The binder covers a mostly helical surface of cytoglobin, where exposed hydrophobic side chains lie among acidic and basic ones. It is a nanobody (VHH), and it reaches this surface with all three of its CDR loops.

Target sequence: MEKVPGEMEIERRERSEELSEAERKAVQATWARLYANCEDVGVAILVRFFVNFPSAKQYFSQFKHMEEPLEMERSPQLRKHACRVMGALNTVVENLHDPEKVSSVLALVGKAHALKHKVEPVYFKILSGVILEVIAEEFANDFPPETQRAWAKLRGLIYSHVTAAYKEVGWVQQVPNATTPLATQPSSGP

Starting binder sequence: EVQLVESGGGLVQPGGSLRLSCAASGFSISIIAMSWVRQAPGKGLEWIGRITLIGNTNYNPSLKSLVTISRDNSKNTLYLQMNSLRAEDTATYYCATEGLGVFTGRGLDYWGQGTTVTVSS

A model of the two together, with the target as the first chain:
């Protein structure tokens, strides 16, 4: 089975490490190309996410009962959410030089999901893994190990901030089976 | 319902050119990577190339100089331009969506019925 290189790096290097200037530039350059098409790219990411982790749909009243993977793309709720995910990640990526702003943005996102949406935090880890897989597929001929490592570091940083925000607000696991096998486990939602 | 319909095949002389179309319905071609694949009579499947979500293309190295993949998102249509055709390019040509699985690598999920190209004098 062929794994996305960024996914393997995340599994081995999920410690919160700061990105170097070169790593920040690599992430920003890769990201800018995706963000130019943010709605459709975001829809593609979310459709793939929900196809493989259907329990994550439980948080979305308008499409949670949809069975056809590609028909989910027509949901206005899914498209609106895709733009929010891409926009939030864009804010993080554009501000990688400013760790305090990154921390503030991710704390806000994490707390909102914990308190308002009641989303299990593991969904952030899984969704960010799907994002990395899409990036690797998109740039297969121009995705060198240094760029893969930079994205893996960013994924770890994002998850670290989100889980800290969940802990700060006293999060209690909402769905007992959210911790079952990773392949079918819902990811941290946006 | 997801559907892919190829068209534009037919008889062409060696050295000629042909543009194949793949009309998609039931989904937007801008949200999934798409591939062209061919199968010569009595042979296995041969991957031609792909176009990504943002329009990057990747080609089978042996066909790279002969083919161009493009798309028109407003018409929900994928194209394969073939030039300098040879007898060995005689095949049934299919378009396909790349798979939606995660952590499993590239696969092809939905396929069209195919369009036949014959290169002959």
């Amino acid at each position: 089975m062929e794994k996305v290189p960024g996914e393997m790096e995340i599994e081995r290097r999920e410690r919160s490490e700061e990105l170097s200037e070169a790593e920040r530039k690599a992430v920003q350059a890769t990201w800018a190309r995706l963000y130019a098409n943010c709605e459709d790219v975001g829809v593609a990411i979310l459709v793939r996410f929900f196809v493989n982790f259907p329990s994550a749909k439980q948080y979305f009243s308008q499409f949670k009962h949809m069975e056809e993977p590609l028909e989910m793309e027509r949901s206005p709720q899914l498209r609106k959410h895709a733009c929010r995910v891409m926009g939030a990640l864009n804010t993080v990526v554009e501000n990688l030089h400013d760790p305090e702003k990154v921390s503030s943005v991710l704390a806000l996102v994490g707390k909102a999901h914990a308190l308002k949406h009641k989303v299990e935090p593991v969904y952030f880890k899984i969704l960010s893994g799907v994002i990395l897989e899409v990036i690797a597929e998109e740039f297969a001929n121009d995705f060198p190990p240094e760029t893969q490592r930079a994205w893996a570091k960013l994924r770890g940083l994002i998850y670290s901030h989100v889980t800290a925000a969940y802990k700060e607000v006293g999060w209690v696991q909402q769905v007992p089976n959210a911790t079952t096998p990773l392949a079918t486990q819902p990811s941290s939602g946006p | 319902e997801v559907q892919l319909v190829e068209s534009g095949g037919g008889l062409v002389q060696p050295g000629g050119s042909l543009r194949l179309s793949c009309a998609a319905s039931g989904f937007s071609i801008s949200i999934i990577a798409m591939s062209w694949v061919r199968q010569a009579p009595g042979k296995g499947l041969e991957w031609i190339g792909r176009i990504t979500l943002i329009g990057n293309t990747n080609y089978n190295p042996s066909l790279k100089s002969l083919v161009t993949i493009s798309r028109d998102n407003s018409k929900n249509t994928l194209y394969l331009q073939m030039n300098s055709l040879r007898a060995e390019d005689t095949a049934t040509y299919y378009c396909a969506t790349e798979g939606l699985g995660v952590f499993t690598g590239r696969g092809l999920d939905y396929w069209g019925q195919g369009t036949t190209v014959t290169v002959s004098s």

All structures and effects here are computed, not measured, with each outcome drawn from a comparison of predicted interfaces. Residues are numbered sequentially along each chain, not by an antibody scheme.

At the start, CDR1 lies against target Asp40, Leu70 and Glu73, and CDR2 gathers around target Glu138. CDR3 runs from target Pro69 past Asn52 to Glu133.

## Round 1: L100Y

Leu100 in CDR3 rests against target Val51 and Pro69, with a backbone hydrogen bond to Asn52. With tyrosine here, the design is predicted to bind much more tightly, and L100Y is carried forward. Tyr100 keeps those contacts and also reaches target Val47, although binder Ile31 loses touch with target Val43. The larger ring probably covers this hydrophobic patch more fully.

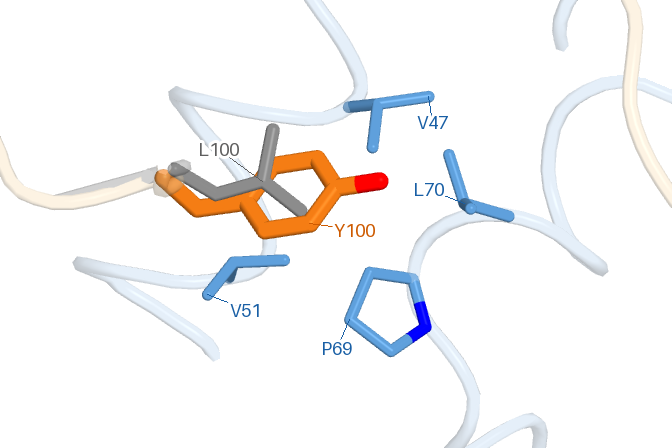
L100Y, with the old side chain in gray, the new one in orange, and target Val47, Val51, Pro69 and Leu70 in blue. Dashes in these pictures mark polar contacts in a single prediction; a bond that most other predictions lack is treated as absent in the text.

## Round 2: I31L

Ile31 in CDR1 touches target Asp40 and Glu73. Leucine is predicted to impair binding relative to the best design so far. It adds target Val43, and binder Tyr100 gains a hydrogen bond to target Glu73, but binder Ser28 stops bonding to that glutamate. The altered branching may unsettle CDR1.

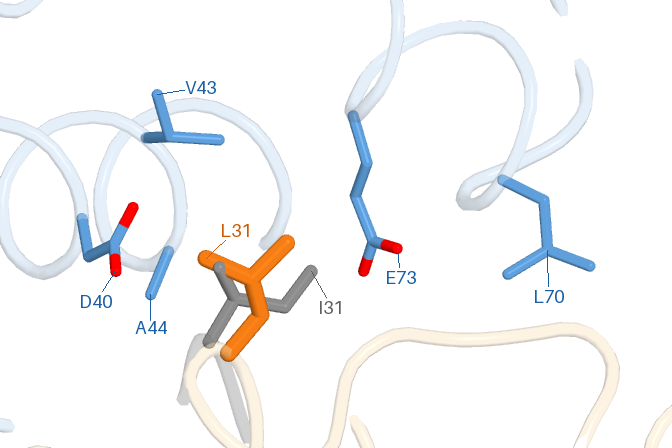
I31L beside target Asp40, Val43 and Glu73.

## Round 3: I31W/I54L

Ile31, next to target Asp40 and Glu73, changes together with CDR2's Ile54, which contacts target Arg33, Leu34, Glu138 and Phe139. Predicted binding is weaker. Trp31 trades target Asp40 for Arg74, Leu54 trades target Arg33 for Asn37, and binder Ser28 again lets go of target Glu73. This round alone cannot apportion the loss.

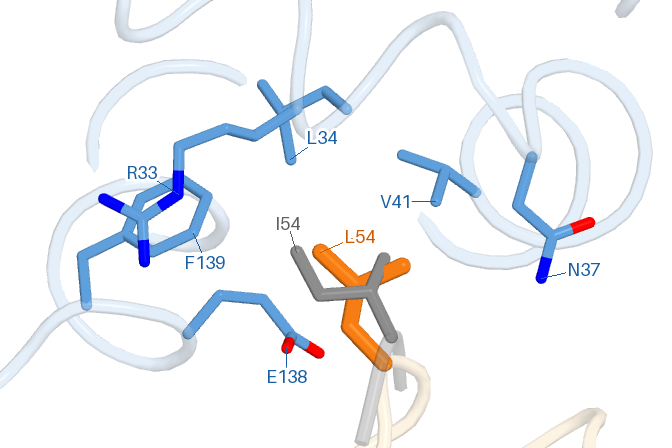
I54L among target Arg33, Leu34, Asn37, Glu138 and Phe139.

## Round 4: I54L

Ile54 now changes alone, in its niche between target Arg33, Leu34, Glu138 and Phe139. The result is expected to be a much weaker binder. Leu54 again exchanges target Arg33 for Asn37, and hydrogen bonds disappear between binder Arg50 and target Glu137 and between the binder's Ser28 side chain and target Glu73. Isoleucine's branch near the backbone may seat CDR2 better. The smaller loss in round 3 suggests that Trp31 partly offsets the damage.

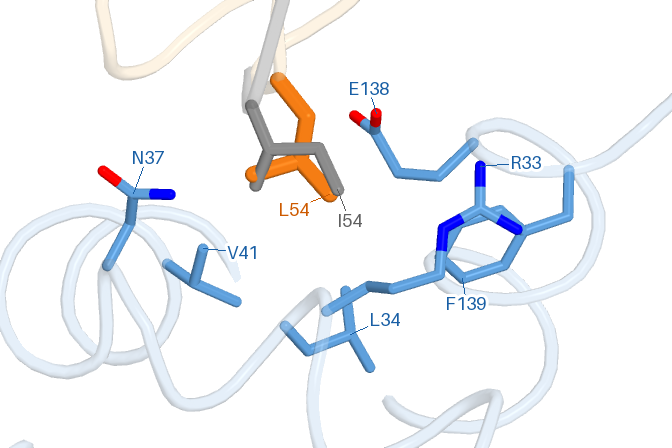
I54L with target Arg33, Asn37 and Glu138.

## Round 5: L53D

Leu53 in CDR2 lies against target Ala44 and Glu138, and its backbone bonds to that glutamate. Aspartate is predicted to impair binding severely. The nanobody adopts a different pose, in which Asp53 forms a salt bridge with target Lys101. The original site probably cannot accommodate a negative charge in place of a hydrophobic contact beside a glutamate.

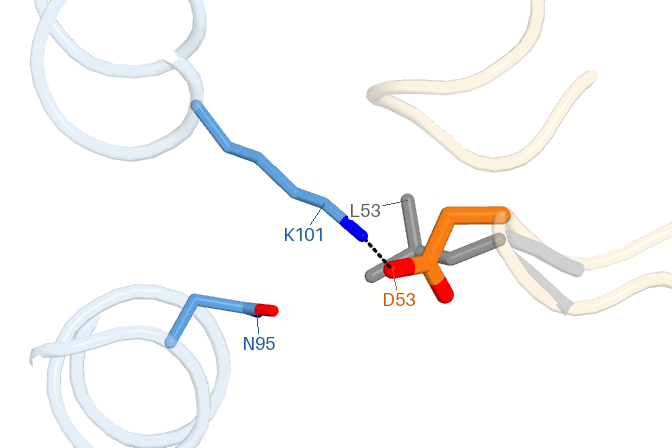
L53D near target Asn95 and Lys101, with the old binder laid onto the new pose.

## Round 6: N56F

Asn56 in CDR2 donates a hydrogen bond to the backbone of target Glu138. With phenylalanine, predicted binding is much weaker. The ring meets target Arg33 and Phe139 but cannot make the hydrogen bond, and the added surface apparently does not compensate.

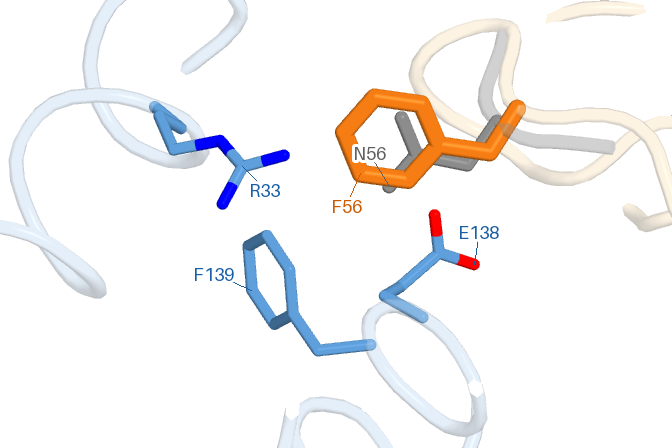
N56F beside target Arg33, Glu138 and Phe139.

## Round 7: R50Q

Arg50 in CDR2 forms a hydrogen bond with the backbone of target Glu137. The glutamine variant is predicted to bind far more weakly. It cannot be placed reliably on the target, so its contacts are unknown. Arginine's reach and positive charge plausibly both matter near this acidic stretch.

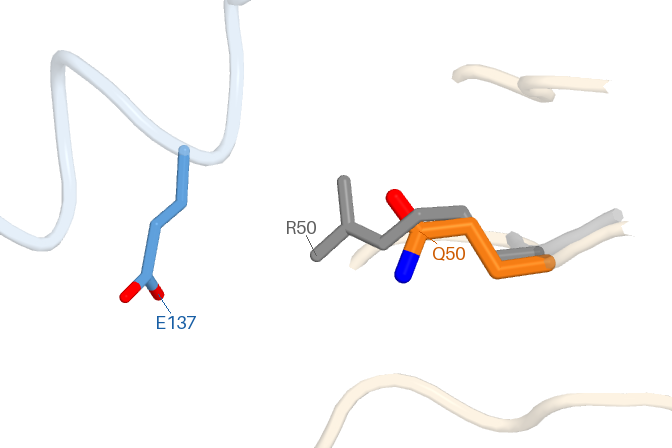
R50Q and target Glu137.

## Round 8: S28D

Ser28 in CDR1 hydrogen-bonds to target Glu73 through its backbone and its hydroxyl. The aspartate variant is expected to be a much weaker binder. Its position on the target is too uncertain to interpret, but putting a carboxylate next to a glutamate is likely to cause repulsion.

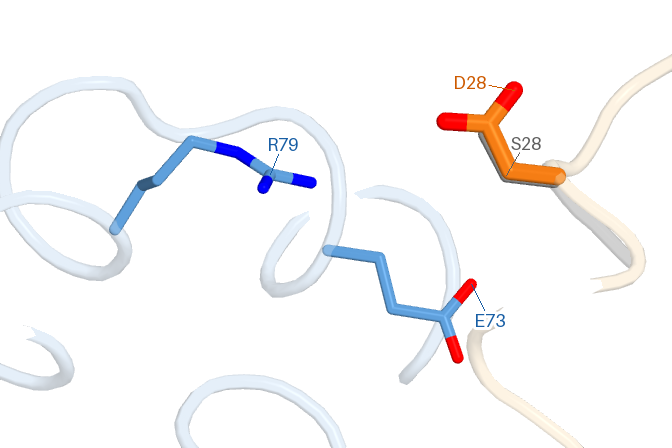
S28D with target Glu73 and Arg79.

## Round 9: G26E

Gly26 in CDR1 only grazes target Arg74. Glutamate is predicted to impair binding greatly, even though it forms a salt bridge with that arginine and touches target Leu70. These contacts do not explain the result; the loop may need glycine's backbone freedom.

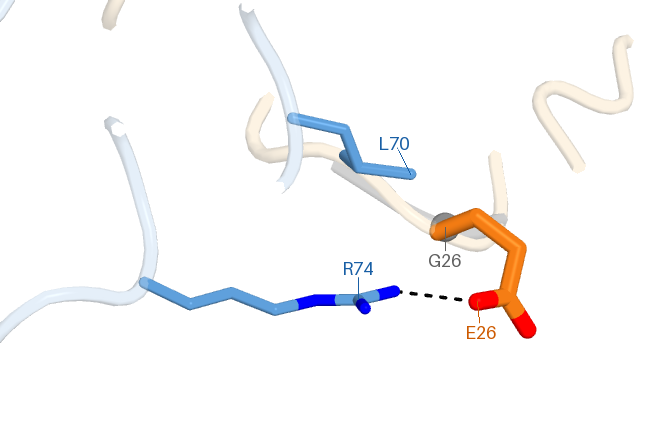
G26E beside target Leu70 and Arg74.

## Round 10: R50H

Histidine replaces Arg50, the hydrogen-bond donor to the backbone of target Glu137. Predicted binding is far weaker. His50 makes no lasting contact with the target. New interactions elsewhere, including a hydrogen bond from binder Asn58 to target Asn141, do not make up the loss. Like glutamine, histidine is probably too short, and it is mostly uncharged.

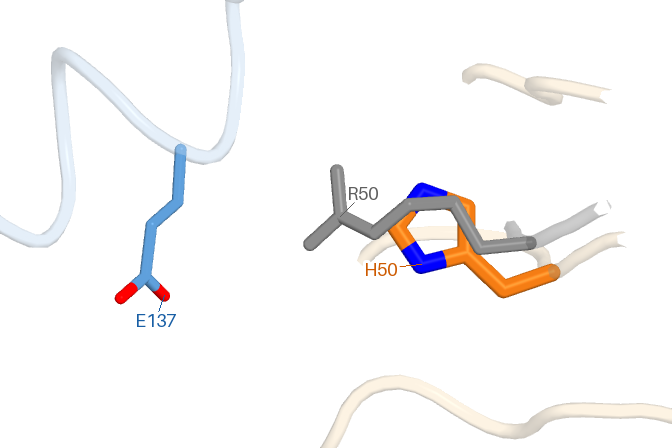
R50H and target Glu137.

## Round 11: I54L/V102L

The substitution at Ile54, beside target Arg33 and Phe139, is paired with one at CDR3's Val102, which touches target Arg48, Asn52, Phe53 and Val130. The pair is predicted to bind much more weakly. Leu102 adds target Glu133, while Leu54 gives up target Arg33 and binder Arg50 loses its hydrogen bond. The resemblance to round 4 points to I54L as the likely cause.

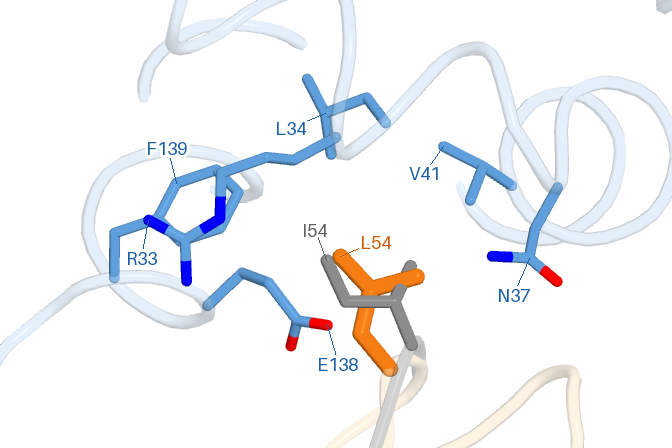
I54L amid target Arg33, Leu34, Asn37 and Phe139.

## Round 12: V102L/F103Y

Val102, against target Arg48, Asn52, Phe53 and Val130, changes along with Phe103, which touches target Gly129 and bonds through its backbone to Glu133. The pair is predicted to improve binding and joins L100Y in the best design so far.

Leu102 and Tyr103 both lean on target Glu133, leaving Val130 and Gly129. The backbones of binder Tyr100 and Gly101 now hydrogen-bond to target Arg48, suggesting that CDR3 settles more snugly. Neither substitution can be credited alone.

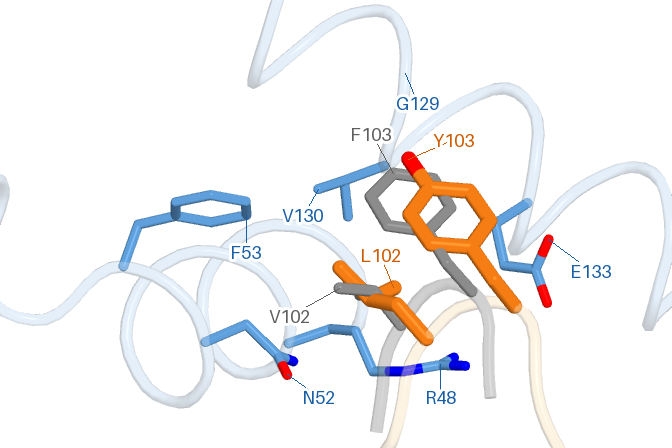
V102L/F103Y with target Arg48, Asn52, Phe53, Gly129, Val130 and Glu133.

## Round 13: I54L

In the updated design, Ile54 contacts target Arg33, Leu34, Asn37 and Phe139. With leucine, predicted binding is weaker. Leu54 gains side-chain contact with target Glu138 but once more loses Arg33, so the preference for isoleucine's shape seems to survive the CDR3 changes.

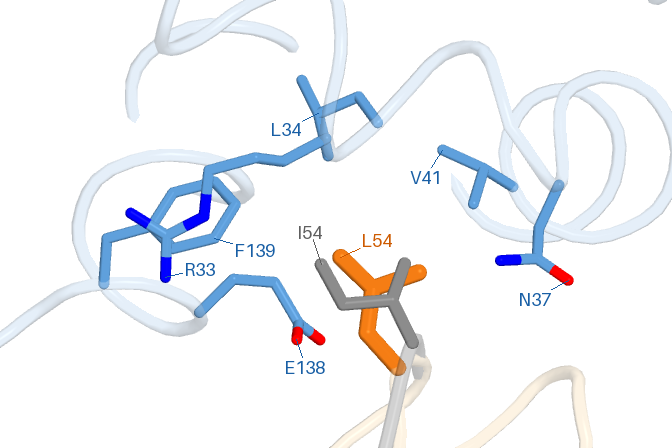
I54L next to target Arg33, Glu138 and Phe139.

## Round 14: I31L/G101R

Ile31 now touches target Asp40, Val43, Leu70 and Glu73, while the backbone of CDR3's Gly101 bonds to target Arg48. Replacing both is predicted to impair binding. Leu31 loses target Leu70, and binder Ser28 loses its side-chain bond to target Glu73. Arg101 bonds to the backbone of target Val51 instead of to Arg48. Either disturbance could be responsible.

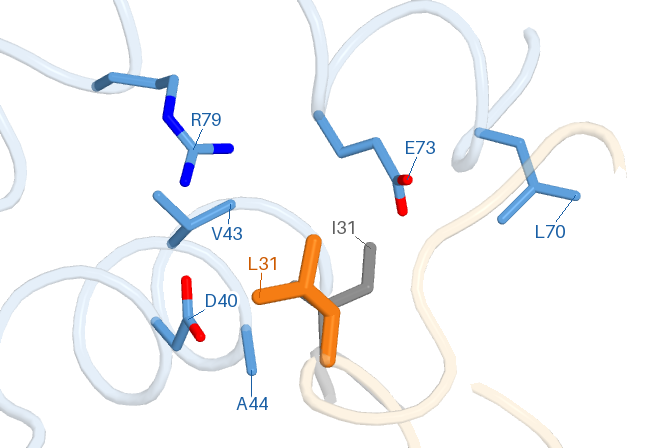
I31L among target Asp40, Val43, Leu70 and Glu73.

## Round 15: S28T

Ser28 holds target Glu73 through backbone and side chain. With threonine, predicted binding is essentially unchanged, and serine stays. Thr28 loses the backbone bond but keeps the side-chain one, which suggests that the hydroxyl is the useful feature and an extra methyl group is tolerated.

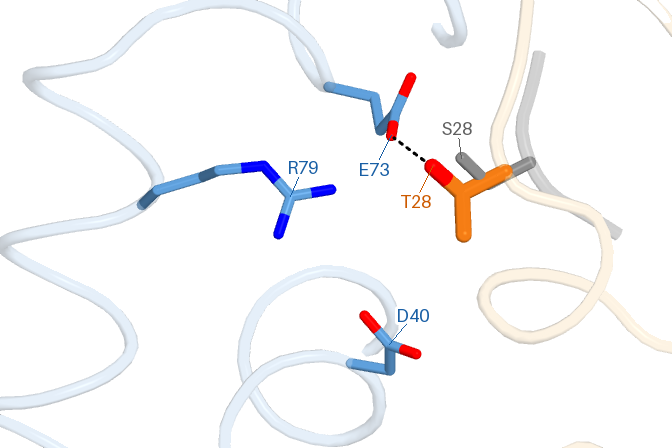
S28T near target Asp40, Glu73 and Arg79.

## Round 16: R50Q

Arg50 still bonds to the backbone of target Glu137 in the best design so far. The glutamine version is expected to be a far weaker binder. Gln50 finds no stable partner, and the pose shifts, taking binder Val2 and Phe27 off target Leu70. Arginine may therefore help orient the whole nanobody.

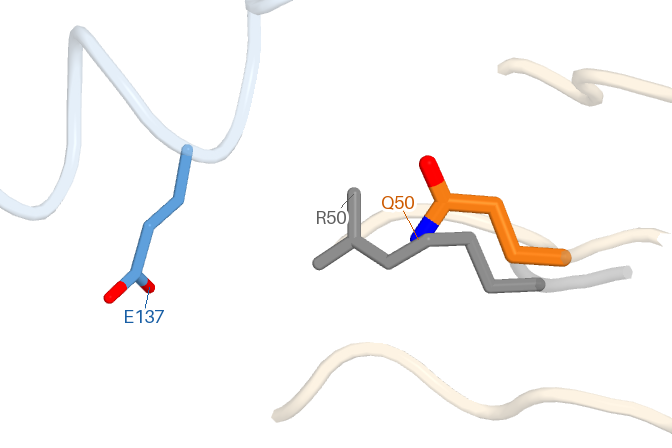
R50Q shown with target Glu137.

## Round 17: I54L/G101R

Ile54 sits against target Arg33, Leu34, Asn37 and Phe139, and Gly101 bonds to target Arg48. The double variant is predicted to bind more weakly. Leu54 loses target Arg33, and Arg101 turns to the backbone of target Val51. Binder Tyr100 and Leu102 also stop resting against target Arg48. Arginine may distort CDR3, but I54L alone costs about as much, so its role is unclear.

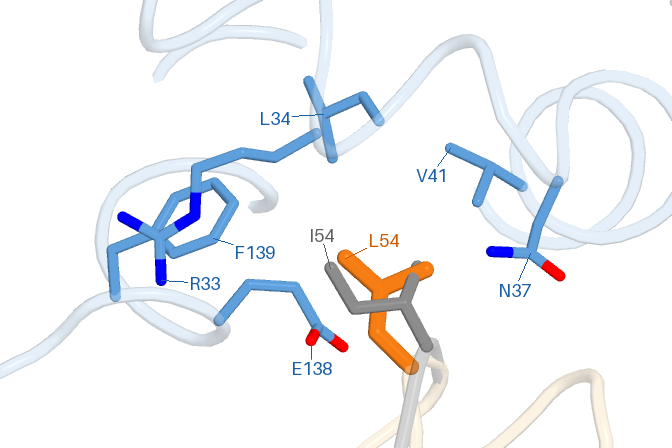
I54L surrounded by target Arg33, Leu34, Asn37 and Glu138.

## Round 18: G99S/T104I

Gly99 and Thr104 in CDR3 have no consistent contact with the target. After both substitutions, predicted binding is weaker. Neither Ser99 nor Ile104 engages the target steadily, so contacts offer no explanation; a change in loop shape is possible.

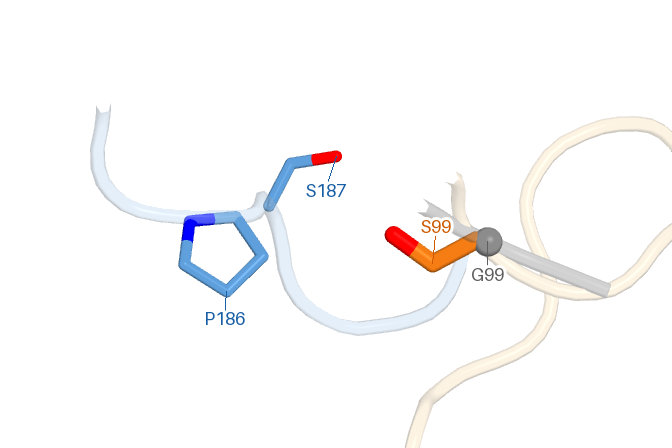
G99S with target Pro186 and Ser187.

## The best design and what the target favors

The best design overall is L100Y/V102L/F103Y, from round 12. It is predicted to bind much more tightly than the starting nanobody, and its interface is modelled with confidence.

Final binder sequence: EVQLVESGGGLVQPGGSLRLSCAASGFSISIIAMSWVRQAPGKGLEWIGRITLIGNTNYNPSLKSLVTISRDNSKNTLYLQMNSLRAEDTATYYCATEGYGLYTGRGLDYWGQGTTVTVSS

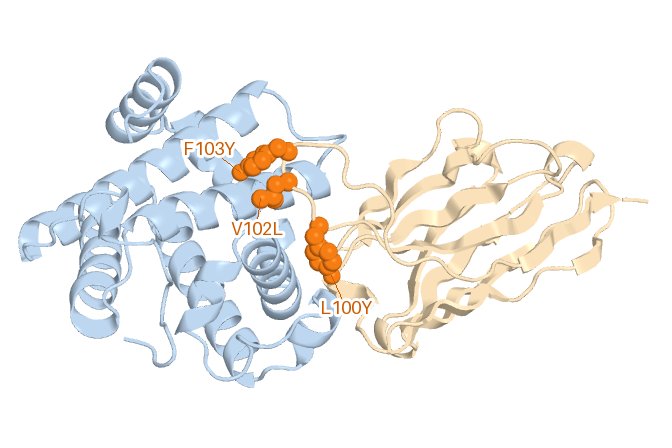
The final complex, with the target in pale blue, the binder in pale orange and the side chains that differ from the start as orange spheres.

In CDR3, the predictions favor tyrosine at binder position 100, covering target Val47, Val51, Pro69 and Leu70. They also favor Leu102 and Tyr103 as a pair against target Glu133, with the loop's backbone bonding to target Arg48, Asn52 and Glu133.

In CDR2, they favor the starting residues around target Glu137 and Glu138: long, positive Arg50, hydrophobic Leu53, beta-branched Ile54 and hydrogen-bonding Asn56. In CDR1, a small hydroxyl side chain at position 28 suits target Glu73, and isoleucine fares better than leucine at position 31.

The predictions argue against acidic side chains at binder positions 26, 28 and 53, glutamine or histidine at 50, leucine at 54 and phenylalanine at 56. Keeping binder Gly99, Gly101 and Thr104 is the cautious choice, although their replacements appear only in pairs. On this surface, a new contact seldom improves predicted binding when it costs an existing hydrogen bond to the target's glutamates.